The target is a transcription factor zinc-finger domain-containing protein.

Target sequence: MTPTPDFLDGNAAAGDLESLFGTDMTMASGQCHGCGKQMMLAETHAYLAGPGTVLRCPGCDGVLLRMVRSPHDMWLDASGLDHLRLPAPA

Starting minibinder sequence: LTILTIFIRSNRFRIRYRDPGGEIRTVEMSAREAKRFLRELANDPDPEIRRLARRALRELEEEDDDDFEVTPRLVPTIINILAILARRRARQQ

Computed backbone of the complex, before any changes:
Amino acid sequence: MTPTPDFLDGNAAAGDLESLFGTDMTMASGQCHGCGKQMMLAETHAYLAGPGTVLRCPGCDGVLLRMVRSPHDMWLDASGLDHLRLPAPA
Amino acid sequence: LTILTIFIRSNRFRIRYRDPGGEIRTVEMSAREAKRFLRELANDPDPEIRRLARRALRELEEEDDDDFEVTPRLVPTIINILAILARRRARQQ
């Protein structure tokens, strides 16, 4: 049995992001607005314990992205990123 | 352009983004309005916009016939078109 971590890697959010962006997000990358760190989705820290998903920067712990899903809505806040680079669709 | 927020409801979406000039802009549409927008863009003078809009309309027709819901392909298509329009604005300077 492994310890219960405070976070998962950012690939834990890949399914929700794919449903929003219409492409495989496991190769997505971005740049933290707070500290400028460039990173892949897998390098971010995902927090899934609450009502939504939060990705935080591994360098500065700033919020990069928040996502909340309900039966009728999906909400994404990506203002913590300077950019988000998506892989090209096939 | 830099995406700030996206809100999706079953029949509408809202996108807030920062364009290359730093201005924050908001686009909000129903799925029906977005499809109408794409139909108008299928006749846009810009051949890149025409091609993207026509491809998007074909893909939406291949999916469910329900034009009241936001589908997985709709929001990414609109984002790509907004990026082209932002680039066109920058070129006019």

All structures and effects on binding described here are computed predictions, not measurements.

The first candidate combines the binder substitutions Thr5Ile and Ile8Tyr and is disfavored by the calculation against the starting design, which remains the baseline. In the binder's first strand, Thr5 rests against target Asp77, while Ile8 contacts target Leu20 and Met74 and pairs with the Met74 backbone. The candidate cannot be placed reliably, and neither substitution can be blamed alone.

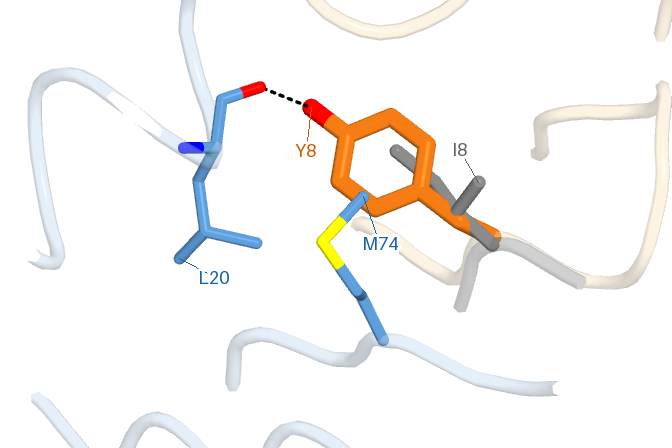
Binder Ile8Tyr beside target Leu20 and Met74, with the old side chain gray, the new one orange and target residues blue. In every panel, a dashed line is a polar contact in that particular model; the description keeps to bonds found in a majority of the models.

Arg9Met, in the same strand, is disfavored. Arg9 forms a salt bridge with target Asp73, whereas the methionine candidate has no dependable binding geometry. The starting design may therefore rely on this charge pairing.

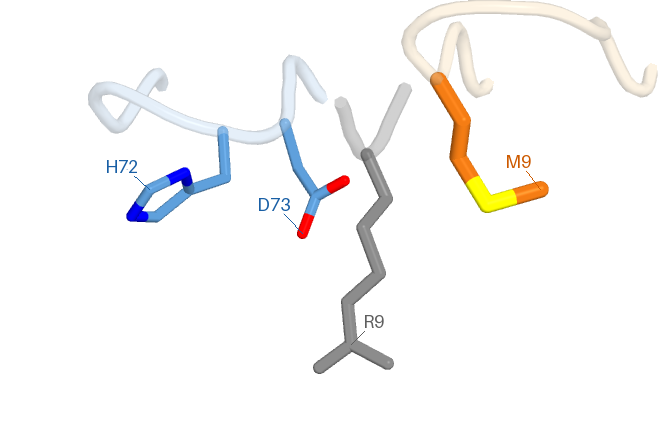
Binder Arg9Met with target His72 and Asp73.

For Ile6Asp, the calculation favors the baseline. Ile6 pairs with the backbone of target Leu76 and sits against target Leu20, Phe21 and Leu76. No reliable complex emerges with aspartate, plausibly because burying a charge among these hydrophobic residues is costly.

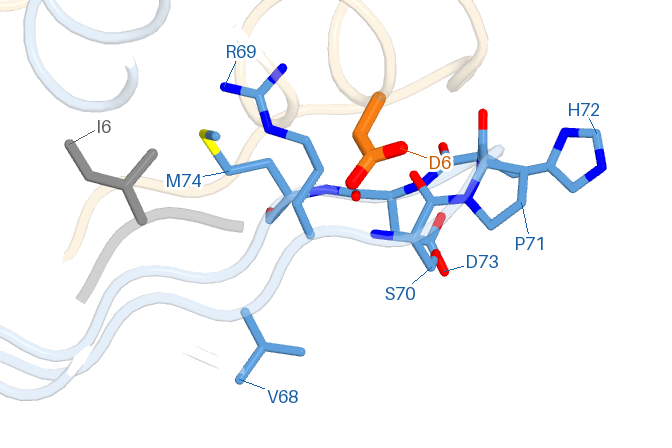
Binder Ile6Asp laid onto the earlier design's pose, with target Val68 through Met74.

Asp19Glu is neither favored nor disfavored, and the baseline stands. This second-strand position makes no persistent target contact with either acidic side chain.

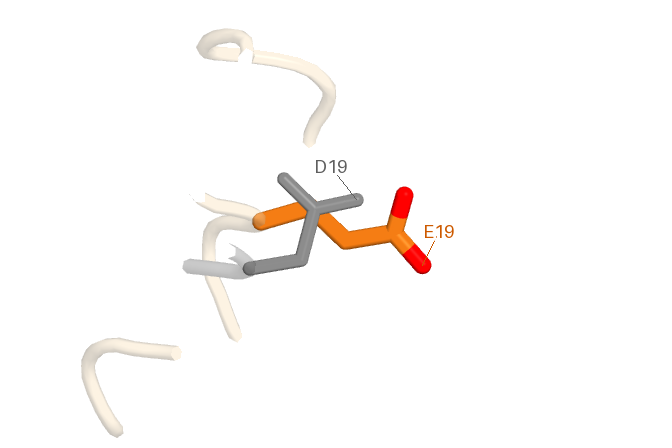
Binder Asp19Glu, with no target residue close enough to draw.

Together, Ile3Val, Ile8Phe, Pro72Ile and Pro76Ala are disfavored. In the baseline, Ile3 grazes target Ala78 and Ile8 meets target Leu20 and Met74. From the binder's third helix, Pro72 skims target Ser19, Leu20 and Gly22, and Pro76 lies against target Phe21. The candidate's placement is uncertain, leaving the cause unresolved.

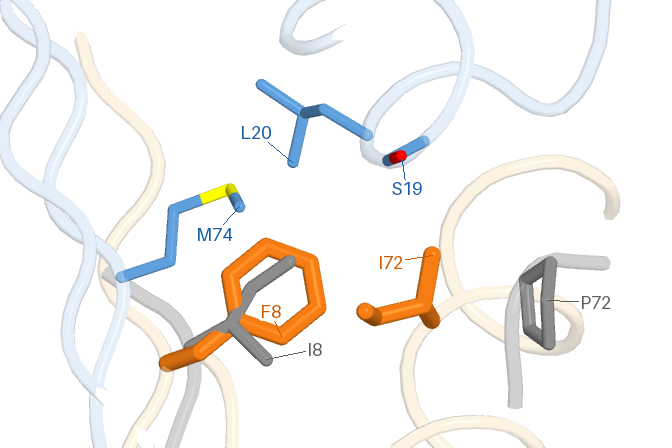
Binder Ile8Phe and Pro72Ile with target Ser19, Leu20 and Met74.

Phe7His with Pro72Leu is strongly favored by the calculation and becomes the baseline. His7 keeps phenylalanine's contact with target Trp75 and adds a hydrogen bond to target Asp73, as a ring with polar nitrogens can. Leu72, like the proline, makes only glancing contacts, now with target Ser19, Leu20, Arg69 and Met74. The unchanged binder Phe68, in the third helix, newly settles against target Pro71, His72 and Asp73. These additions may explain the gain, although neither substitution is isolated.

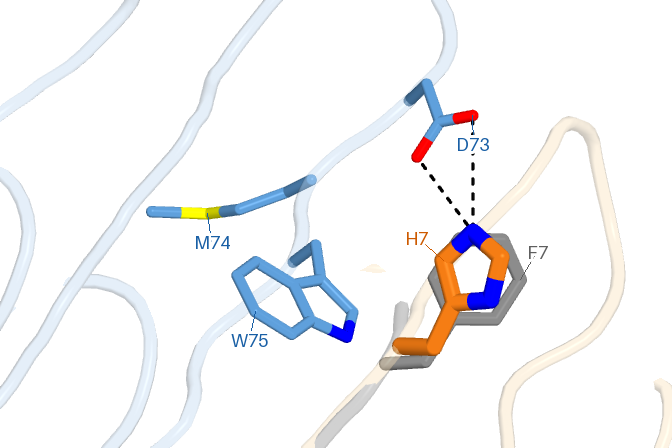
Binder Phe7His with target Asp73, Met74 and Trp75.

A candidate carrying Leu4Lys, Ile6Gln, Ser10Lys and Phe68Lys is strongly disfavored. Baseline Leu4, Ile6 and the loop residue Ser10 pair with the backbones of target Ala78, Leu76 and His72, respectively. No trustworthy arrangement is found for the candidate, perhaps because polar side chains replace Ile6 against target Leu20 and Phe21, and Phe68 against target Pro71 through Asp73.

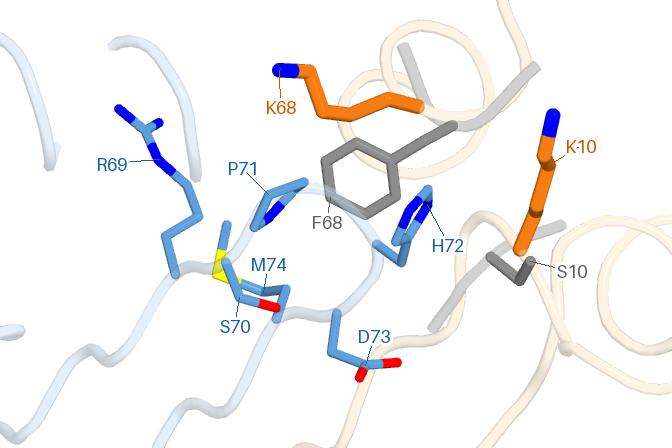
Binder Phe68Lys and Ser10Lys with target Arg69 through Met74.

Ser10Gly, Asp19Glu, Glu48Arg and Asn80Arg are favored as a set, and all enter the baseline. Gly10 preserves the backbone hydrogen bond to target His72, while binder positions 19 and 48 (second helix) still lack lasting target contacts. In the third helix, Arg80 donates a hydrogen bond to the backbone of target Phe21, where the shorter asparagine had no stable partner. That added reach is a plausible but unisolated cause.

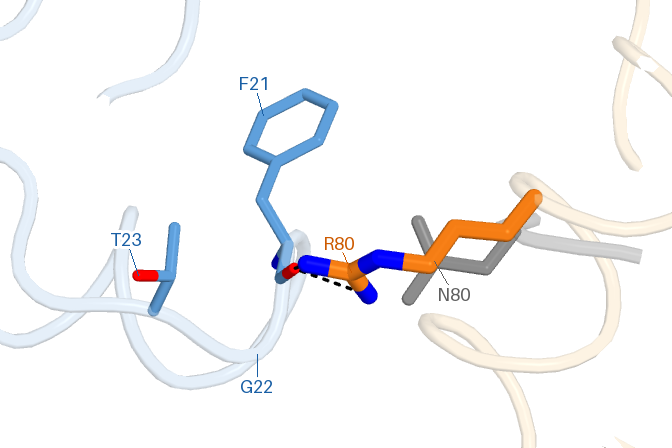
Binder Asn80Arg with target Phe21, Gly22 and Thr23.

Pairing Phe68Leu with Pro76Ile is strongly disfavored. Leu68 retains target Asp73 but loses Pro71 and His72, and Ile76 retains target Phe21 but loses Leu20 and Gly22. Binder Ile6 and Ile79 also separate from target Phe21. New contacts from binder Thr2 to target Asp82 and binder Leu72 to target Leu20 apparently do not compensate, suggesting that shape matters beyond hydrophobicity.

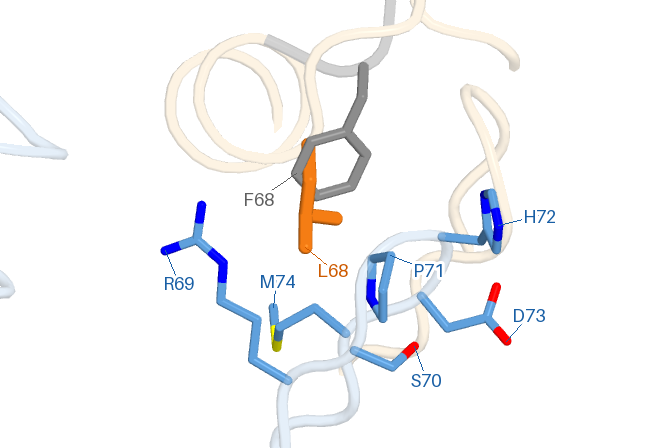
Binder Phe68Leu with target Arg69 through Met74.

With Leu4Arg, His7Asn, Pro76Leu and Arg80Ser, the candidate is strongly disfavored by the calculation. It has no well-defined position on the target. The substitutions remove side chains that contact target Ser79 (Leu4), Asp73 and Trp75 (His7), Leu20 through Gly22 (Pro76) and the Phe21 backbone (Arg80), and any of these losses could contribute.

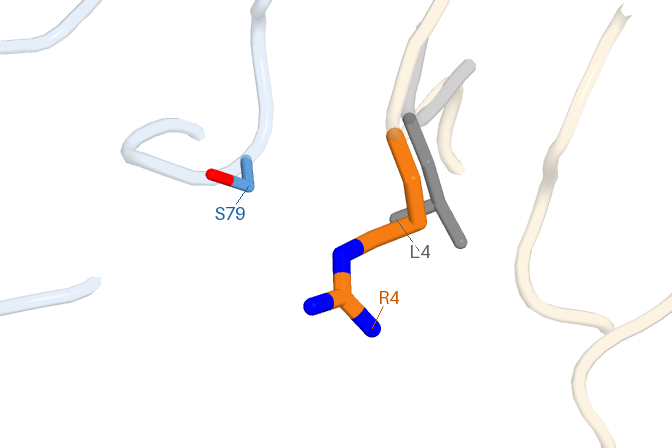
Binder Leu4Arg with target Ser79.

Leu4Phe plus Phe68Tyr is disfavored. Phe4 keeps both the backbone bond to target Ala78 and the contact with target Ser79. Tyr68 stays against target His72 and Asp73 but loses Pro71. Its added hydroxyl may fit this turn poorly, though an effect of Phe4 cannot be excluded.

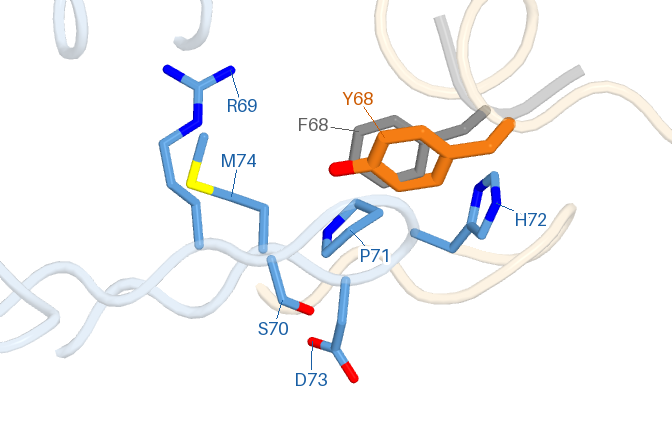
Binder Phe68Tyr with target Arg69 through Met74.

On its own, Ile79Arg in the third helix is favored and is carried forward. Like isoleucine, arginine lies against target Phe21, but it also hydrogen-bonds to that residue's backbone. An aliphatic stem with a polar tip seems to suit this site, even though binder Ile6 loses its contact with target Phe21.

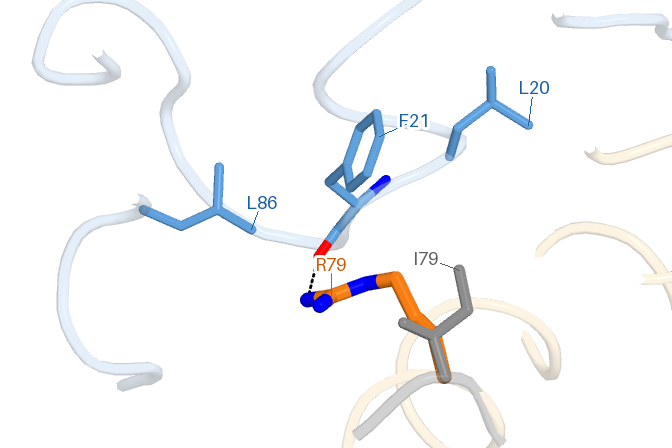
Binder Ile79Arg with target Leu20, Phe21 and Leu86.

Leu4Val, Arg9Tyr, Arg55Pro and Phe68His are jointly disfavored against the updated baseline. Val4 keeps the backbone bond to target Ala78 and adds pairing with Ser79, while Tyr9, like Arg9 by this stage, only brushes target His72 and Asp73. His68 loses target Pro71, and a baseline salt bridge between binder Glu69 and target Arg69 disappears. These losses may matter, and Pro55, though lacking stable target contact, could distort the second helix.

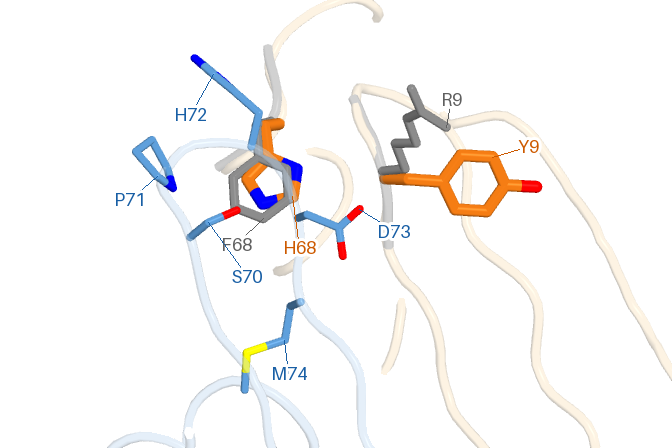
Binder Phe68His and Arg9Tyr with target Ser70 through Met74.

Ile8Tyr alone is strongly disfavored by the calculation. Ile8 engages target Met74 through both backbone and side chain, whereas the tyrosine candidate cannot be positioned with confidence. A bulky aromatic ring probably fits poorly here, consistent with the earlier combinations containing Tyr8 or Phe8.

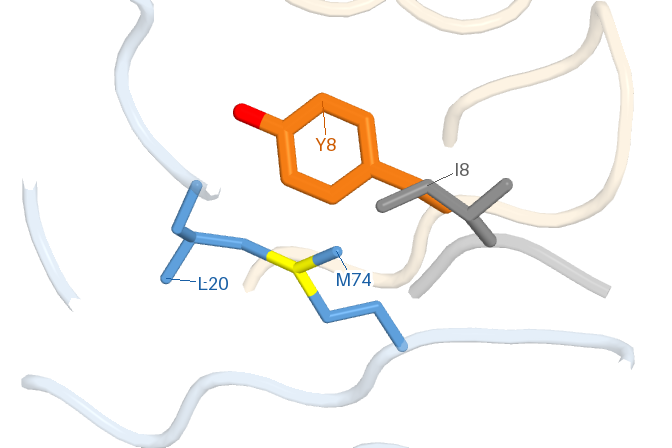
Binder Ile8Tyr with target Leu20 and Met74.

Combining Ile8Glu and Phe68Met is strongly disfavored. No credible complex is obtained. Placing a charge beside target Met74 and removing the ring against target Pro71 through Asp73 could each be responsible.

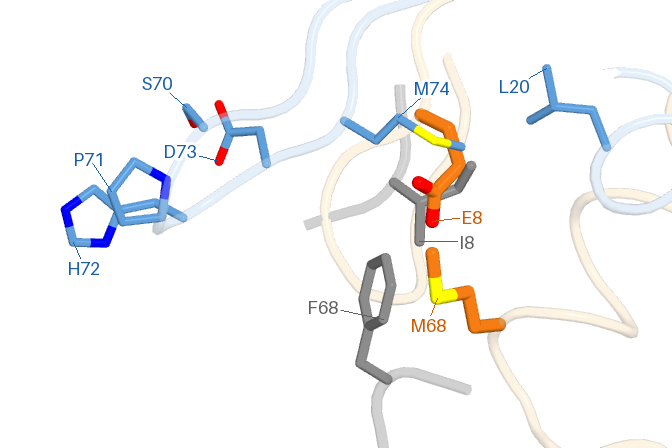
Binder Ile8Glu and Phe68Met with target Leu20 and Ser70 through Met74.

For Ile8Met with Arg9His, the calculation disfavors the change. Met8 preserves isoleucine's interactions with target Met74, His9 turns a marginal contact with target Asp73 into a hydrogen bond, and binder Ile6 gains contact with target Leu20. The contacts do not explain this outcome.

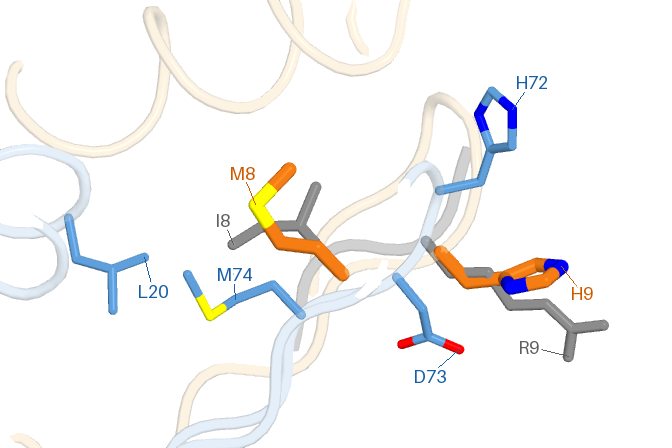
Binder Ile8Met and Arg9His with target Leu20, His72, Asp73 and Met74.

Arg55Lys, Phe68Glu, Pro76Ala and Arg80Gln together are strongly disfavored. Binder position 55 remains unengaged. Glu68 trades contact with target Pro71 through Asp73 for a salt bridge to target Arg69, Ala76 loses target Gly22, and Gln80 touches target Pro89 instead of bonding to the Phe21 and Gly22 backbone. Binder His7, Gly10 and Glu69 also lose their polar links to target Asp73, His72 and Arg69, respectively, suggesting a broadly loosened modelled interface.

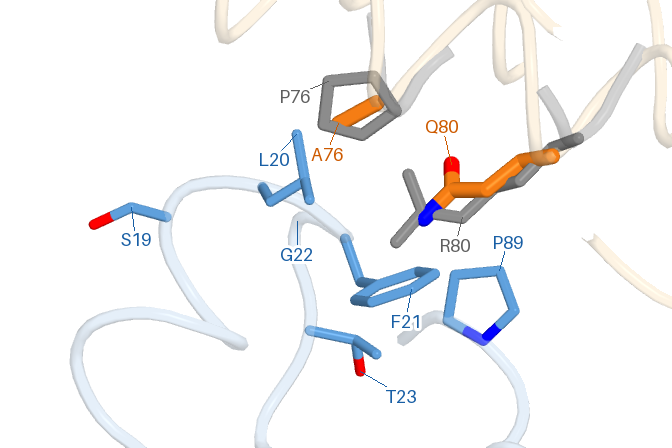
Binder Pro76Ala and Arg80Gln with target Ser19 through Thr23 and Pro89.

Leu4Phe with Arg55Phe is strongly disfavored. Baseline Leu4 pairs with the backbone of target Ala78, and Arg55 has no regular target partner. These contacts do not explain why the candidate lacks a reliable placement, particularly as Phe4 preserved that pairing earlier.

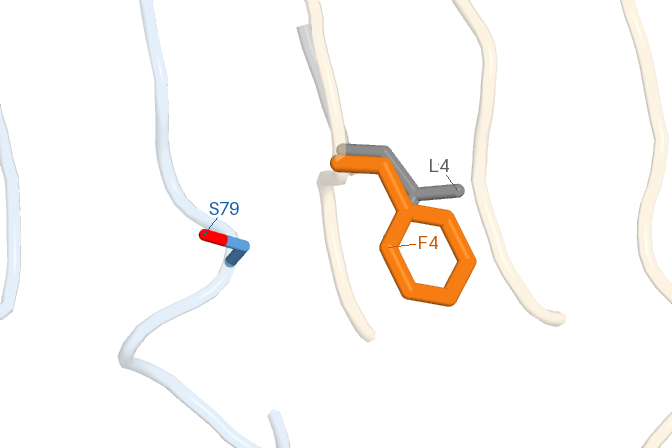
Binder Leu4Phe with target Ser79.

The best design overall is the Ile79Arg candidate, which also carries Phe7His, Ser10Gly, Asp19Glu, Glu48Arg, Pro72Leu and Asn80Arg. It is strongly favored over the start, and its interface is predicted with confidence.

Final minibinder sequence: LTILTIHIRGNRFRIRYREPGGEIRTVEMSAREAKRFLRELANDPDPRIRRLARRALRELEEEDDDDFEVTLRLVPTIRRILAILARRRARQQ

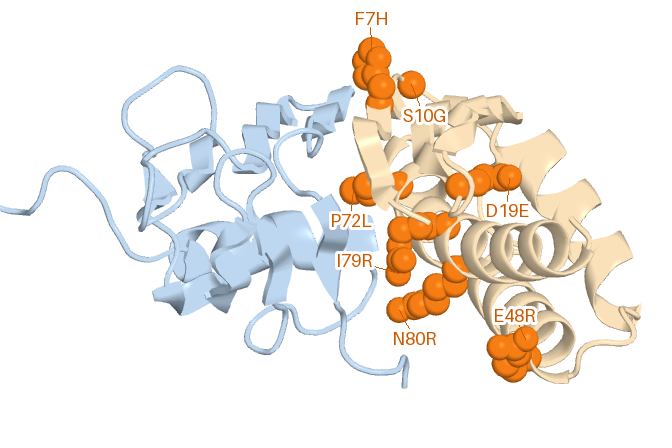
The whole final complex, with the target pale blue, the binder pale orange and side chains that differ from the start as orange spheres.

The predictions favor a binder whose first strand and following loop pair with the target backbone, joining binder positions 4, 6, 8 and 10 to target Ala78, Leu76, Met74 and His72. Along this strand, where Thr5 meets target Asp77, they prefer isoleucine at 6 and 8. Histidine at 7, favored together with Leu72, reaches both target Trp75 and Asp73. In the binder's third helix, the preferred arrangement sets Phe68 against target Pro71 through Asp73, Glu69 opposite target Arg69, Leu72 on target Ser19 and compact Pro76 against target Phe21 and Gly22. Arginines at 79 and 80 supply long hydrogen-bond donors to the backbone around target Phe21.

The clearest substitutions to avoid, each disfavored alone, are aspartate at binder position 6, tyrosine at 8 and, in the starting design, methionine at 9. Every candidate replacing binder Leu4, Phe68 or Pro76 is also disfavored, although always alongside other substitutions, so the predictions support keeping these residues without establishing their separate contributions.